# Reading side-chain changes in a nanobody

The target is 5-hydroxyisourate hydrolase.

Target sequence: MGLSTHVLDTMHGGPAAGMEVALFTTEGDAATLVRRFTLNADGRSDGPLYDNSTLKTGTYRLVFDVAGYFKARGVALPEPNFLNKVSLDFGVAHADQHYHVPLLVSPWSYSTYRGS

Starting nanobody, numbered sequentially: QVQLVESGGGLVQAGGSLRLSCAASGRDLNIIFMGWYRQAPGKQRELVAAIVNKVRPEYGDFVKGRFTISRGNAKNTVYLQMNSLSVEDTAVYYCAALNYKPDKDDPGGEEIKFYWGQGTQVTVSS

Predicted complex (target, then binder):
């Protein structure tokens, strides 16, 4: 049981390859960086963010650099961008389960849900 | 797998209207996103209109209130009503859908990917 994410670019209809993402653990107002990664050609991390033996109950944050991604794609966006970074704060109540945290995103909206 | 069938494209004079339709079919469908994209020659594919899970529809900036996406009475069917068409709207229009399917053989490996129709040509004459 681990943690994964998948980002789909709904403006262009495909994976958000190359988007920068950061994963944190959180305690109250404090966040501790676990890792930064770049989404691969499928819009996913290369491998799980936590393997089955390392995911723990607690609270987490994924931060997606949405504005950076769309700017790198050459999208003409207003200044400042409506979406800059998208942060998803979520909880893991059952470390023996897999948590899939997807993101569907355009420059002006996003959706997420628990995929697993 | 998921198959998408578009219809309703064609030739229309500027200022005119067209209505595109798309139906998704397949086994064990759980469509969480359906929408329309277009691609003109030499340009990137771009969003025209989409519906994500009962959320208010999203439209591309160029639509400017001229087009409306709606759900059909039949399950997994969407329409695109296109009004006040101009020559800049000439493109191949594609239906797209995201199907969410749990993967029992890979716990935690749910698959979400875009499925595409073959496209329908819309041509607007001046």
């Amino acid at each position: 049981m681990g943690l994964s994410t998948h980002v789909l670019d709904t403006m262009h209809g495909g994976p958000a390859a190359g988007m920068e993402v950061a994963l944190f653990t959180t305690e109250g107002d404090a966040a501790t960086l676990v890792r930064r990664f770049t989404l691969n050609a499928d819009g996913r991390s290369d491998g799980p963010l936590y393997d089955n033996s390392t995911l723990k109950t607690g609270t987490y944050r994924l931060v997606f650099d949405v504005a950076g991604y769309f700017k790198a794609r050459g999208v003409a966006l207003p200044e400042p961008n409506f979406l800059n970074k998208v942060s998803l704060d979520f909880g893991v109540a059952h470390a023996d389960q897999h948590y899939h945290v997807p993101l569907l995103v355009s420059p002006w909206s996003y959706s997420t849900y628990r995929g697993s | 797998q998921v198959q998408l069938v578009e219809s309703g494209g064609g030739l229309v004079q500027a200022g005119g209207s067209l209505r595109l339709s798309c139906a998704a079919s397949g086994r064990d469908l759980n469509i969480i996103f359906m929408g329309w994209y277009r691609q003109a020659p030499g340009k990137q594919r771009e969003l025209v209109a989409a519906i994500v899970n009962k959320v208010r529809p999203e439209y591309g900036d160029f639509v400017k209130g001229r087009f409306t996406i709606s759900r059909g009475n039949a399950k997994n069917t969407v329409y695109l009503q296109m009004n006040s068409l101009s020559v800049e709207d000439t493109a191949v229009y594609y239906c797209a859908a995201l199907n969410y399917k749990p993967d029992k053989d890979d716990p935690g490996g749910e698959e979400i990917k875009f499925y595409w129709g073959q496209g329908t040509q819309v041509t607007v004459s001046s």

All structures and binding effects here are computational predictions, not experimental measurements.

## Step 1

What do I32T and F33M do to binding? Predicted binding is about unchanged, so the starting design remains the reference, the best so far. The smaller T32 loses I32's packing against target Y113 and only grazes target L104. M33 rests on target T10, as F33 does.

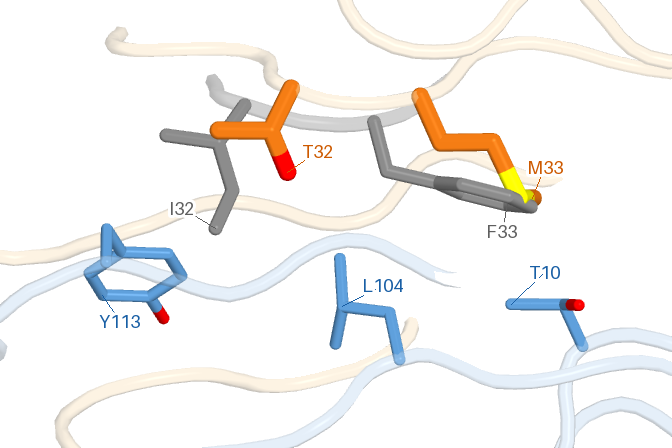
I32T and F33M near target T10, L104 and Y113, with old side chains gray, new ones orange and target residues blue. These views use one predicted model apiece and draw its polar contacts as dashes; the text goes by what most predictions agree on, which may be fewer bonds.

## Step 2

Do F33L and I112M favor or disfavor binding? They are predicted to favor it, and both enter the reference. L33 still meets target T10. Where I112 touches only target L8, M112 also reaches H6 and P102, so its longer, flexible chain may fill this surface better.

Elsewhere, binder Q44 gains a hydrogen bond to target R73 and binder E110 a salt bridge to target R44, while binder F114 loses target T10. Neither substitution can take sole credit.

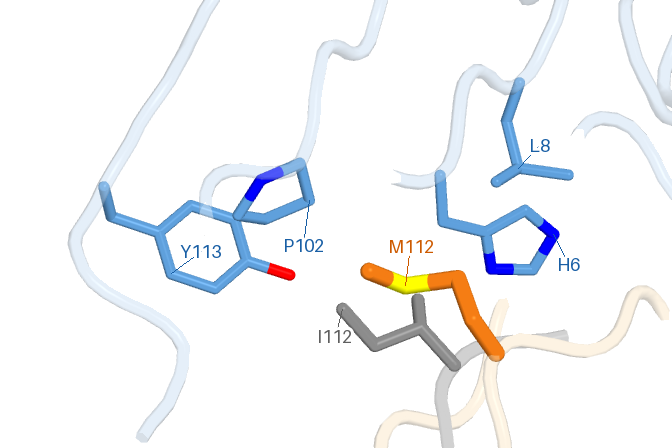
I112M near target H6, L8, P102 and Y113.

## Step 3

Would you keep or drop I32V, Y100D and K101Q? Either way, predicted binding hardly shifts, so the reference stays. V32 and D100 both retain target Y113. D100 adds a hydrogen bond there but loses tyrosine's packing and hydrogen bond with target G115, possibly an even trade. Position 101 makes no lasting contact. Binder G108 and E110 gain hydrogen bonds to target H98 and S116, respectively, while E110 loses its salt bridge.

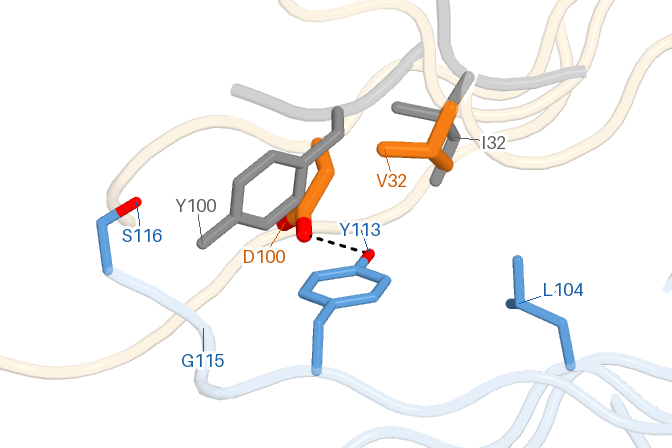
Y100D and I32V near target L104, Y113, G115 and S116.

## Step 4

How do L98V, G109I and K113R affect recognition of the target? Predicted recognition improves, and all three join the reference. The shorter V98 keeps target L8 but gives up L104. R113 now brushes target L8, and position 109 still has no stable contact. These contacts do not explain the gain.

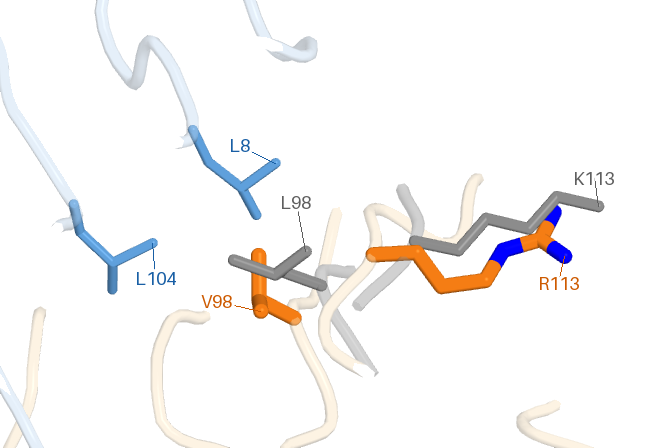
L98V and K113R near target L8 and L104.

## Step 5

What happens to binding with M34L and R56K? Computed binding stays about level, and the reference stands. Neither position engages the target before or after these conservative substitutions. Binder D61 newly meets target W108, without evident benefit.

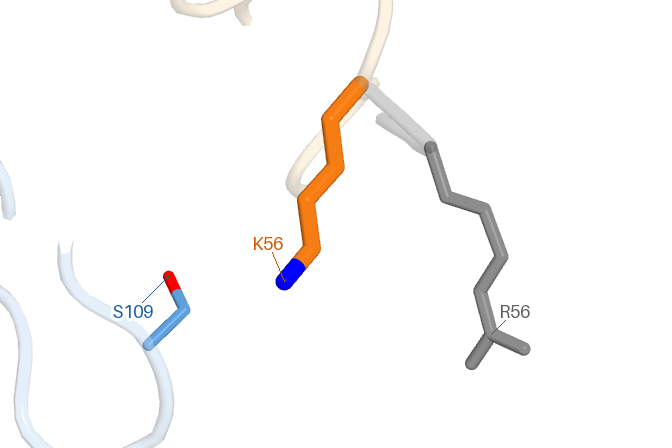
R56K shown with target S109.

## Step 6

Is binding favored by L33R, P107G and F114I? It is predicted to suffer, so they are discarded. F114's ring spans target L8, T10, G13 and G14, whereas I114 reaches only G13, a plausible cause. R33 keeps target T10, and G107 loses proline's faint touch on target S116. Binder E58 also loses its hydrogen bond to target S106, and binder M112 trades packing on target L8 for a backbone hydrogen bond to H6.

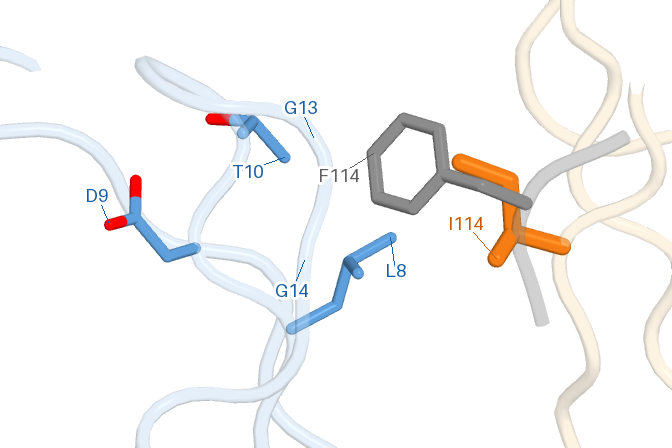
F114I near target L8, T10, G13 and G14.

## Step 7

Would you keep the variant with E58I and F114Q? Drop it; predicted binding suffers. Isoleucine's side chain cannot replace E58's hydrogen bonds to target S106 and S109. The polar Q114 only skims target L8, G13 and G14, and loses T10. Either loss could matter, despite new packing of binder N53 on target Y113 and binder P102 on target G115.

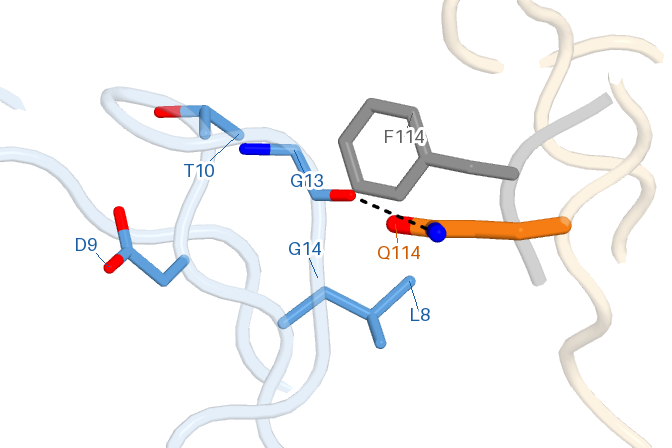
F114Q near target L8, T10, G13 and G14.

## Step 8

How well is the target recognized with N53T and E58D? Modelled recognition suffers, and the reference is retained. D58 keeps the charge and the hydrogen bond to target S106 but misses S109, suggesting that glutamate's extra reach matters. T53 also loses asparagine's light contact with target S111.

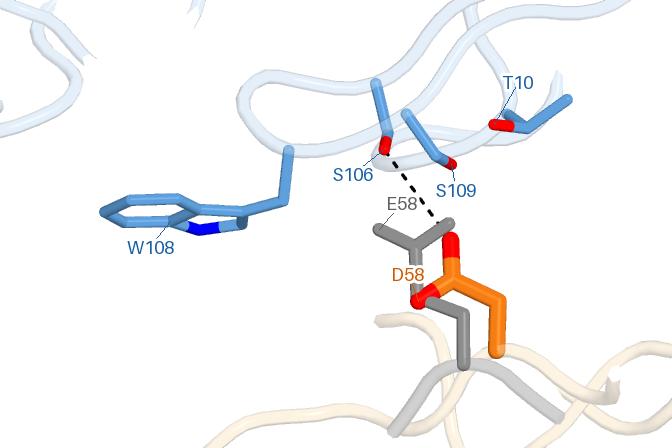
E58D near target S106, W108 and S109.

## Step 9

What do I109T and E110D do to binding? They leave predicted binding much the same and are not carried forward. In the reference, E110 simply lies against target H100. D110 packs against and hydrogen-bonds to target H6 and H100, and adds a salt bridge and backbone hydrogen bond to target R44, which T109 now grazes. The cost of stripping water from these polar groups may cancel their benefit.

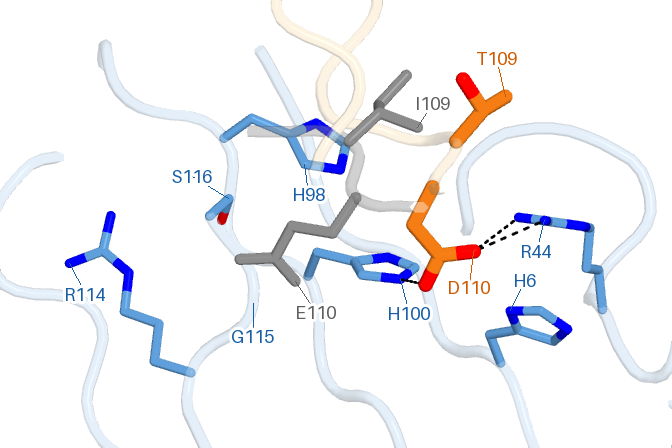
E110D and I109T near target H6, R44 and H100.

## Step 10

Do I32V and Y100E favor or disfavor binding? They disfavor it in the prediction and are set aside. V32 keeps target Y113 but loses L104, which I32 reaches in the current reference. E100 retains target Y113 and hydrogen-bonds to it, but loses G115. Reduced packing may contribute, although similar substitutions are tolerated in step 3, so the cause is uncertain.

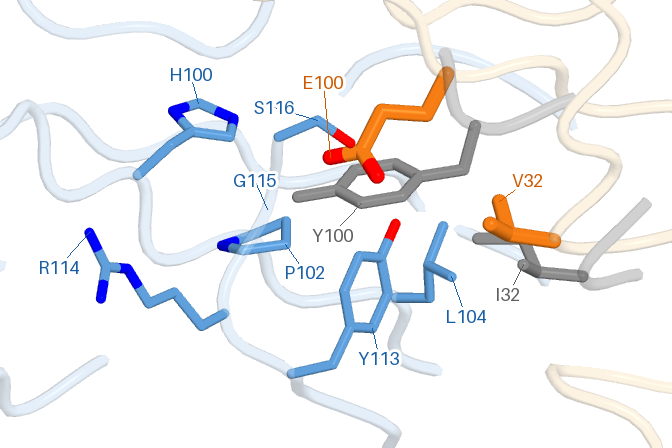
Y100E and I32V near target L104, Y113 and G115.

## Step 11

Are I32V, E110R and E111V worth keeping? Drop them; expected binding weakens. V32 again loses target L104. R110 stays against target H100 and adds a backbone hydrogen bond, while V111 newly skims target H6 and R44. Removing two negative charges and adding a positive one near target R44 may be unfavorable.

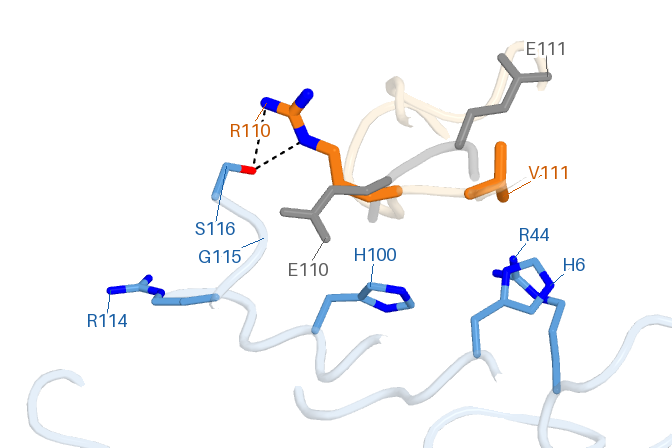
E110R and E111V near target H6, R44 and H100.

## Step 12

How does recognition respond to Y100K and G108A? It looks essentially the same in the prediction, so the reference holds. K100 keeps target Y113 but loses G115. A108 settles against target H98, where glycine only brushes H98 and H100. In this combination, an aromatic ring at binder position 100 appears dispensable.

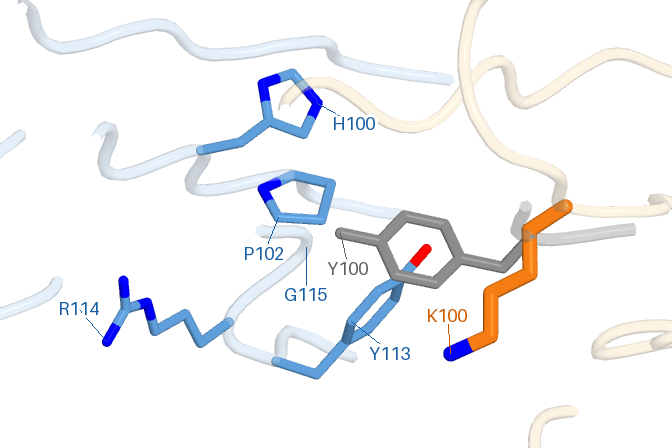
Y100K near target Y113 and G115.

## Step 13

What effect do I32V, N53L and K54G have on binding? Computed binding barely moves, and none is adopted. V32 loosens the contacts with target L104 and Y113. L53 exchanges a faint touch on target S111 for packing against Y113, which may compensate. Position 54 has no lasting contact either way.

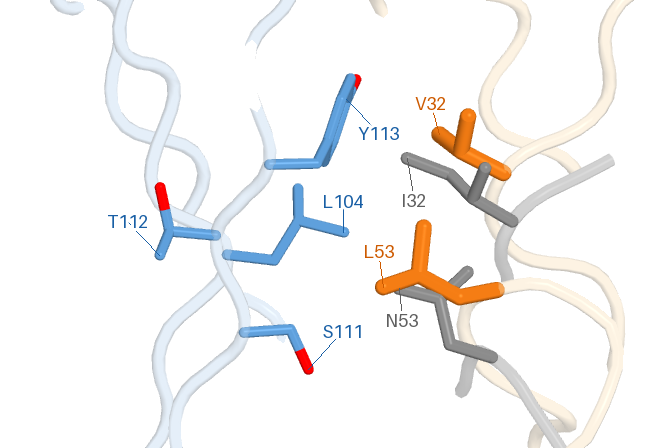
I32V and N53L near target L104, S111 and Y113.

## Step 14

Do N53L, N99L and E111V work for or against binding? They are predicted to work against it, so the reference stays. Position 53 shifts its light contact from target S111 to Y113, position 99 remains unengaged, and V111 newly grazes target H6, R44 and H100. Binder E110 loses target H100, and binder D103 gains a salt bridge to target R44. Binder R113 also approaches that arginine, so repulsion may contribute.

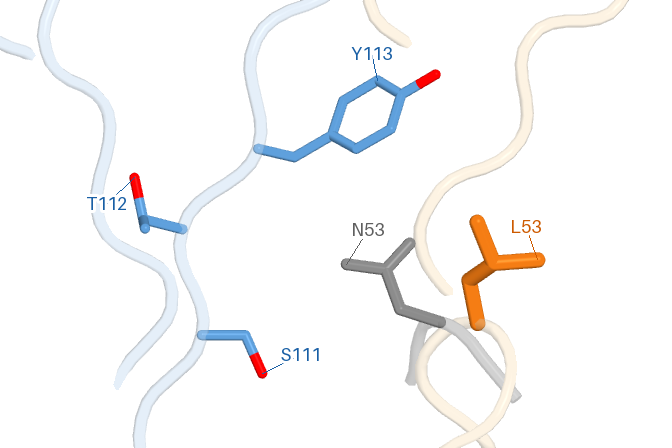
N53L near target S111, T112 and Y113.

## Step 15

Would you keep or drop E58M, V98P and F114M? Drop them; predicted binding is far worse. The complex cannot be modelled reliably, so the new contacts are unknown. The substitutions remove the carboxylate that bonds to target S106 and S109 and the ring that covers target L8, T10, G13 and G14. Proline may also distort the binder's backbone where V98 meets target L8.

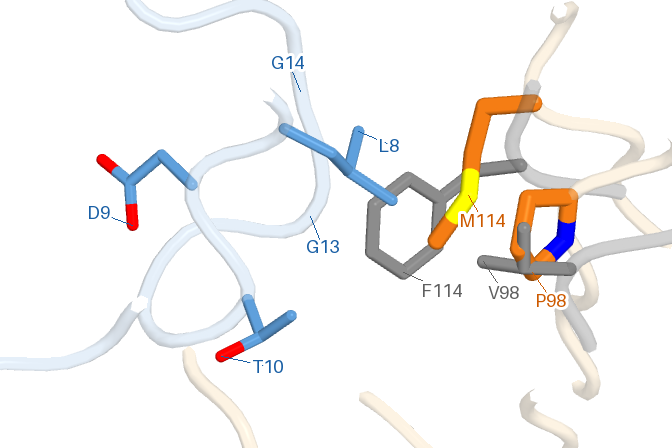
F114M and V98P shown with target L8, T10, G13 and G14.

## Step 16

What do P107N and M112V mean for recognition? Predicted recognition suffers, and neither is kept. M112 spreads across target H6, L8, P102 and L104, while the short, branched V112 retains only H6, adding a backbone hydrogen bond there. Lost hydrophobic packing is a likely cause, though N107 also gives up proline's slight contact with target S116.

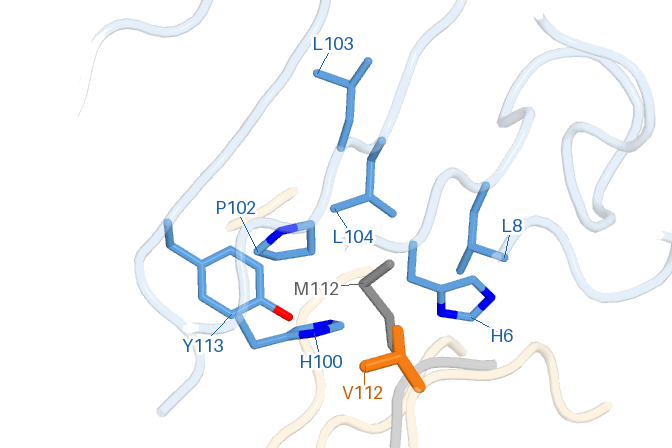
M112V near target H6, L8, P102 and L104.

## The resulting design

The best design is the reference from step 4, carrying F33L, L98V, G109I, I112M and K113R. Its predicted binding is far better than the starting nanobody's, and its interface is modelled with moderate confidence.

Final sequence: QVQLVESGGGLVQAGGSLRLSCAASGRDLNIILMGWYRQAPGKQRELVAAIVNKVRPEYGDFVKGRFTISRGNAKNTVYLQMNSLSVEDTAVYYCAAVNYKPDKDDPGIEEMRFYWGQGTQVTVSS

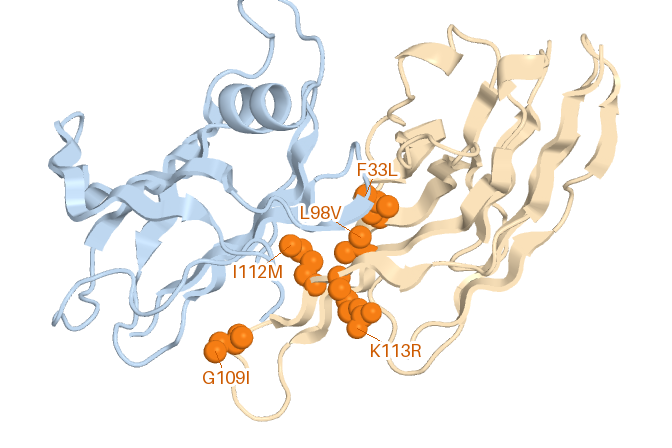
The final complex, with the target pale blue, the binder pale orange and side chains that differ from the start as orange spheres.

## What this target wants from a binder

The predictions favor a long, flexible hydrophobic side chain at binder position 112, where methionine covers target H6, L8, P102 and L104. They also favor phenylalanine at 114, over target L8, T10, G13 and G14, and glutamate at 58, long enough to reach both target S106 and S109. Every step combines substitutions, so these preferences are inferences.

Around this core, binder I32 and Y100 meet target Y113, binder L33 meets target T10, and binder V98 meets target L8. Each of these positions accepts alternatives in some combinations. Binder framework residues Y37, R45, L47 and W116 hold the target stretch from T10 to G13, but substitutions there are untested.

The predictions argue against shortening 112, removing the ring at 114, and shortening or neutralizing 58. More tentatively, they disfavor proline at 98, valine at 111 and replacing binder P107. Extra polar contacts alone do not ensure better predicted binding.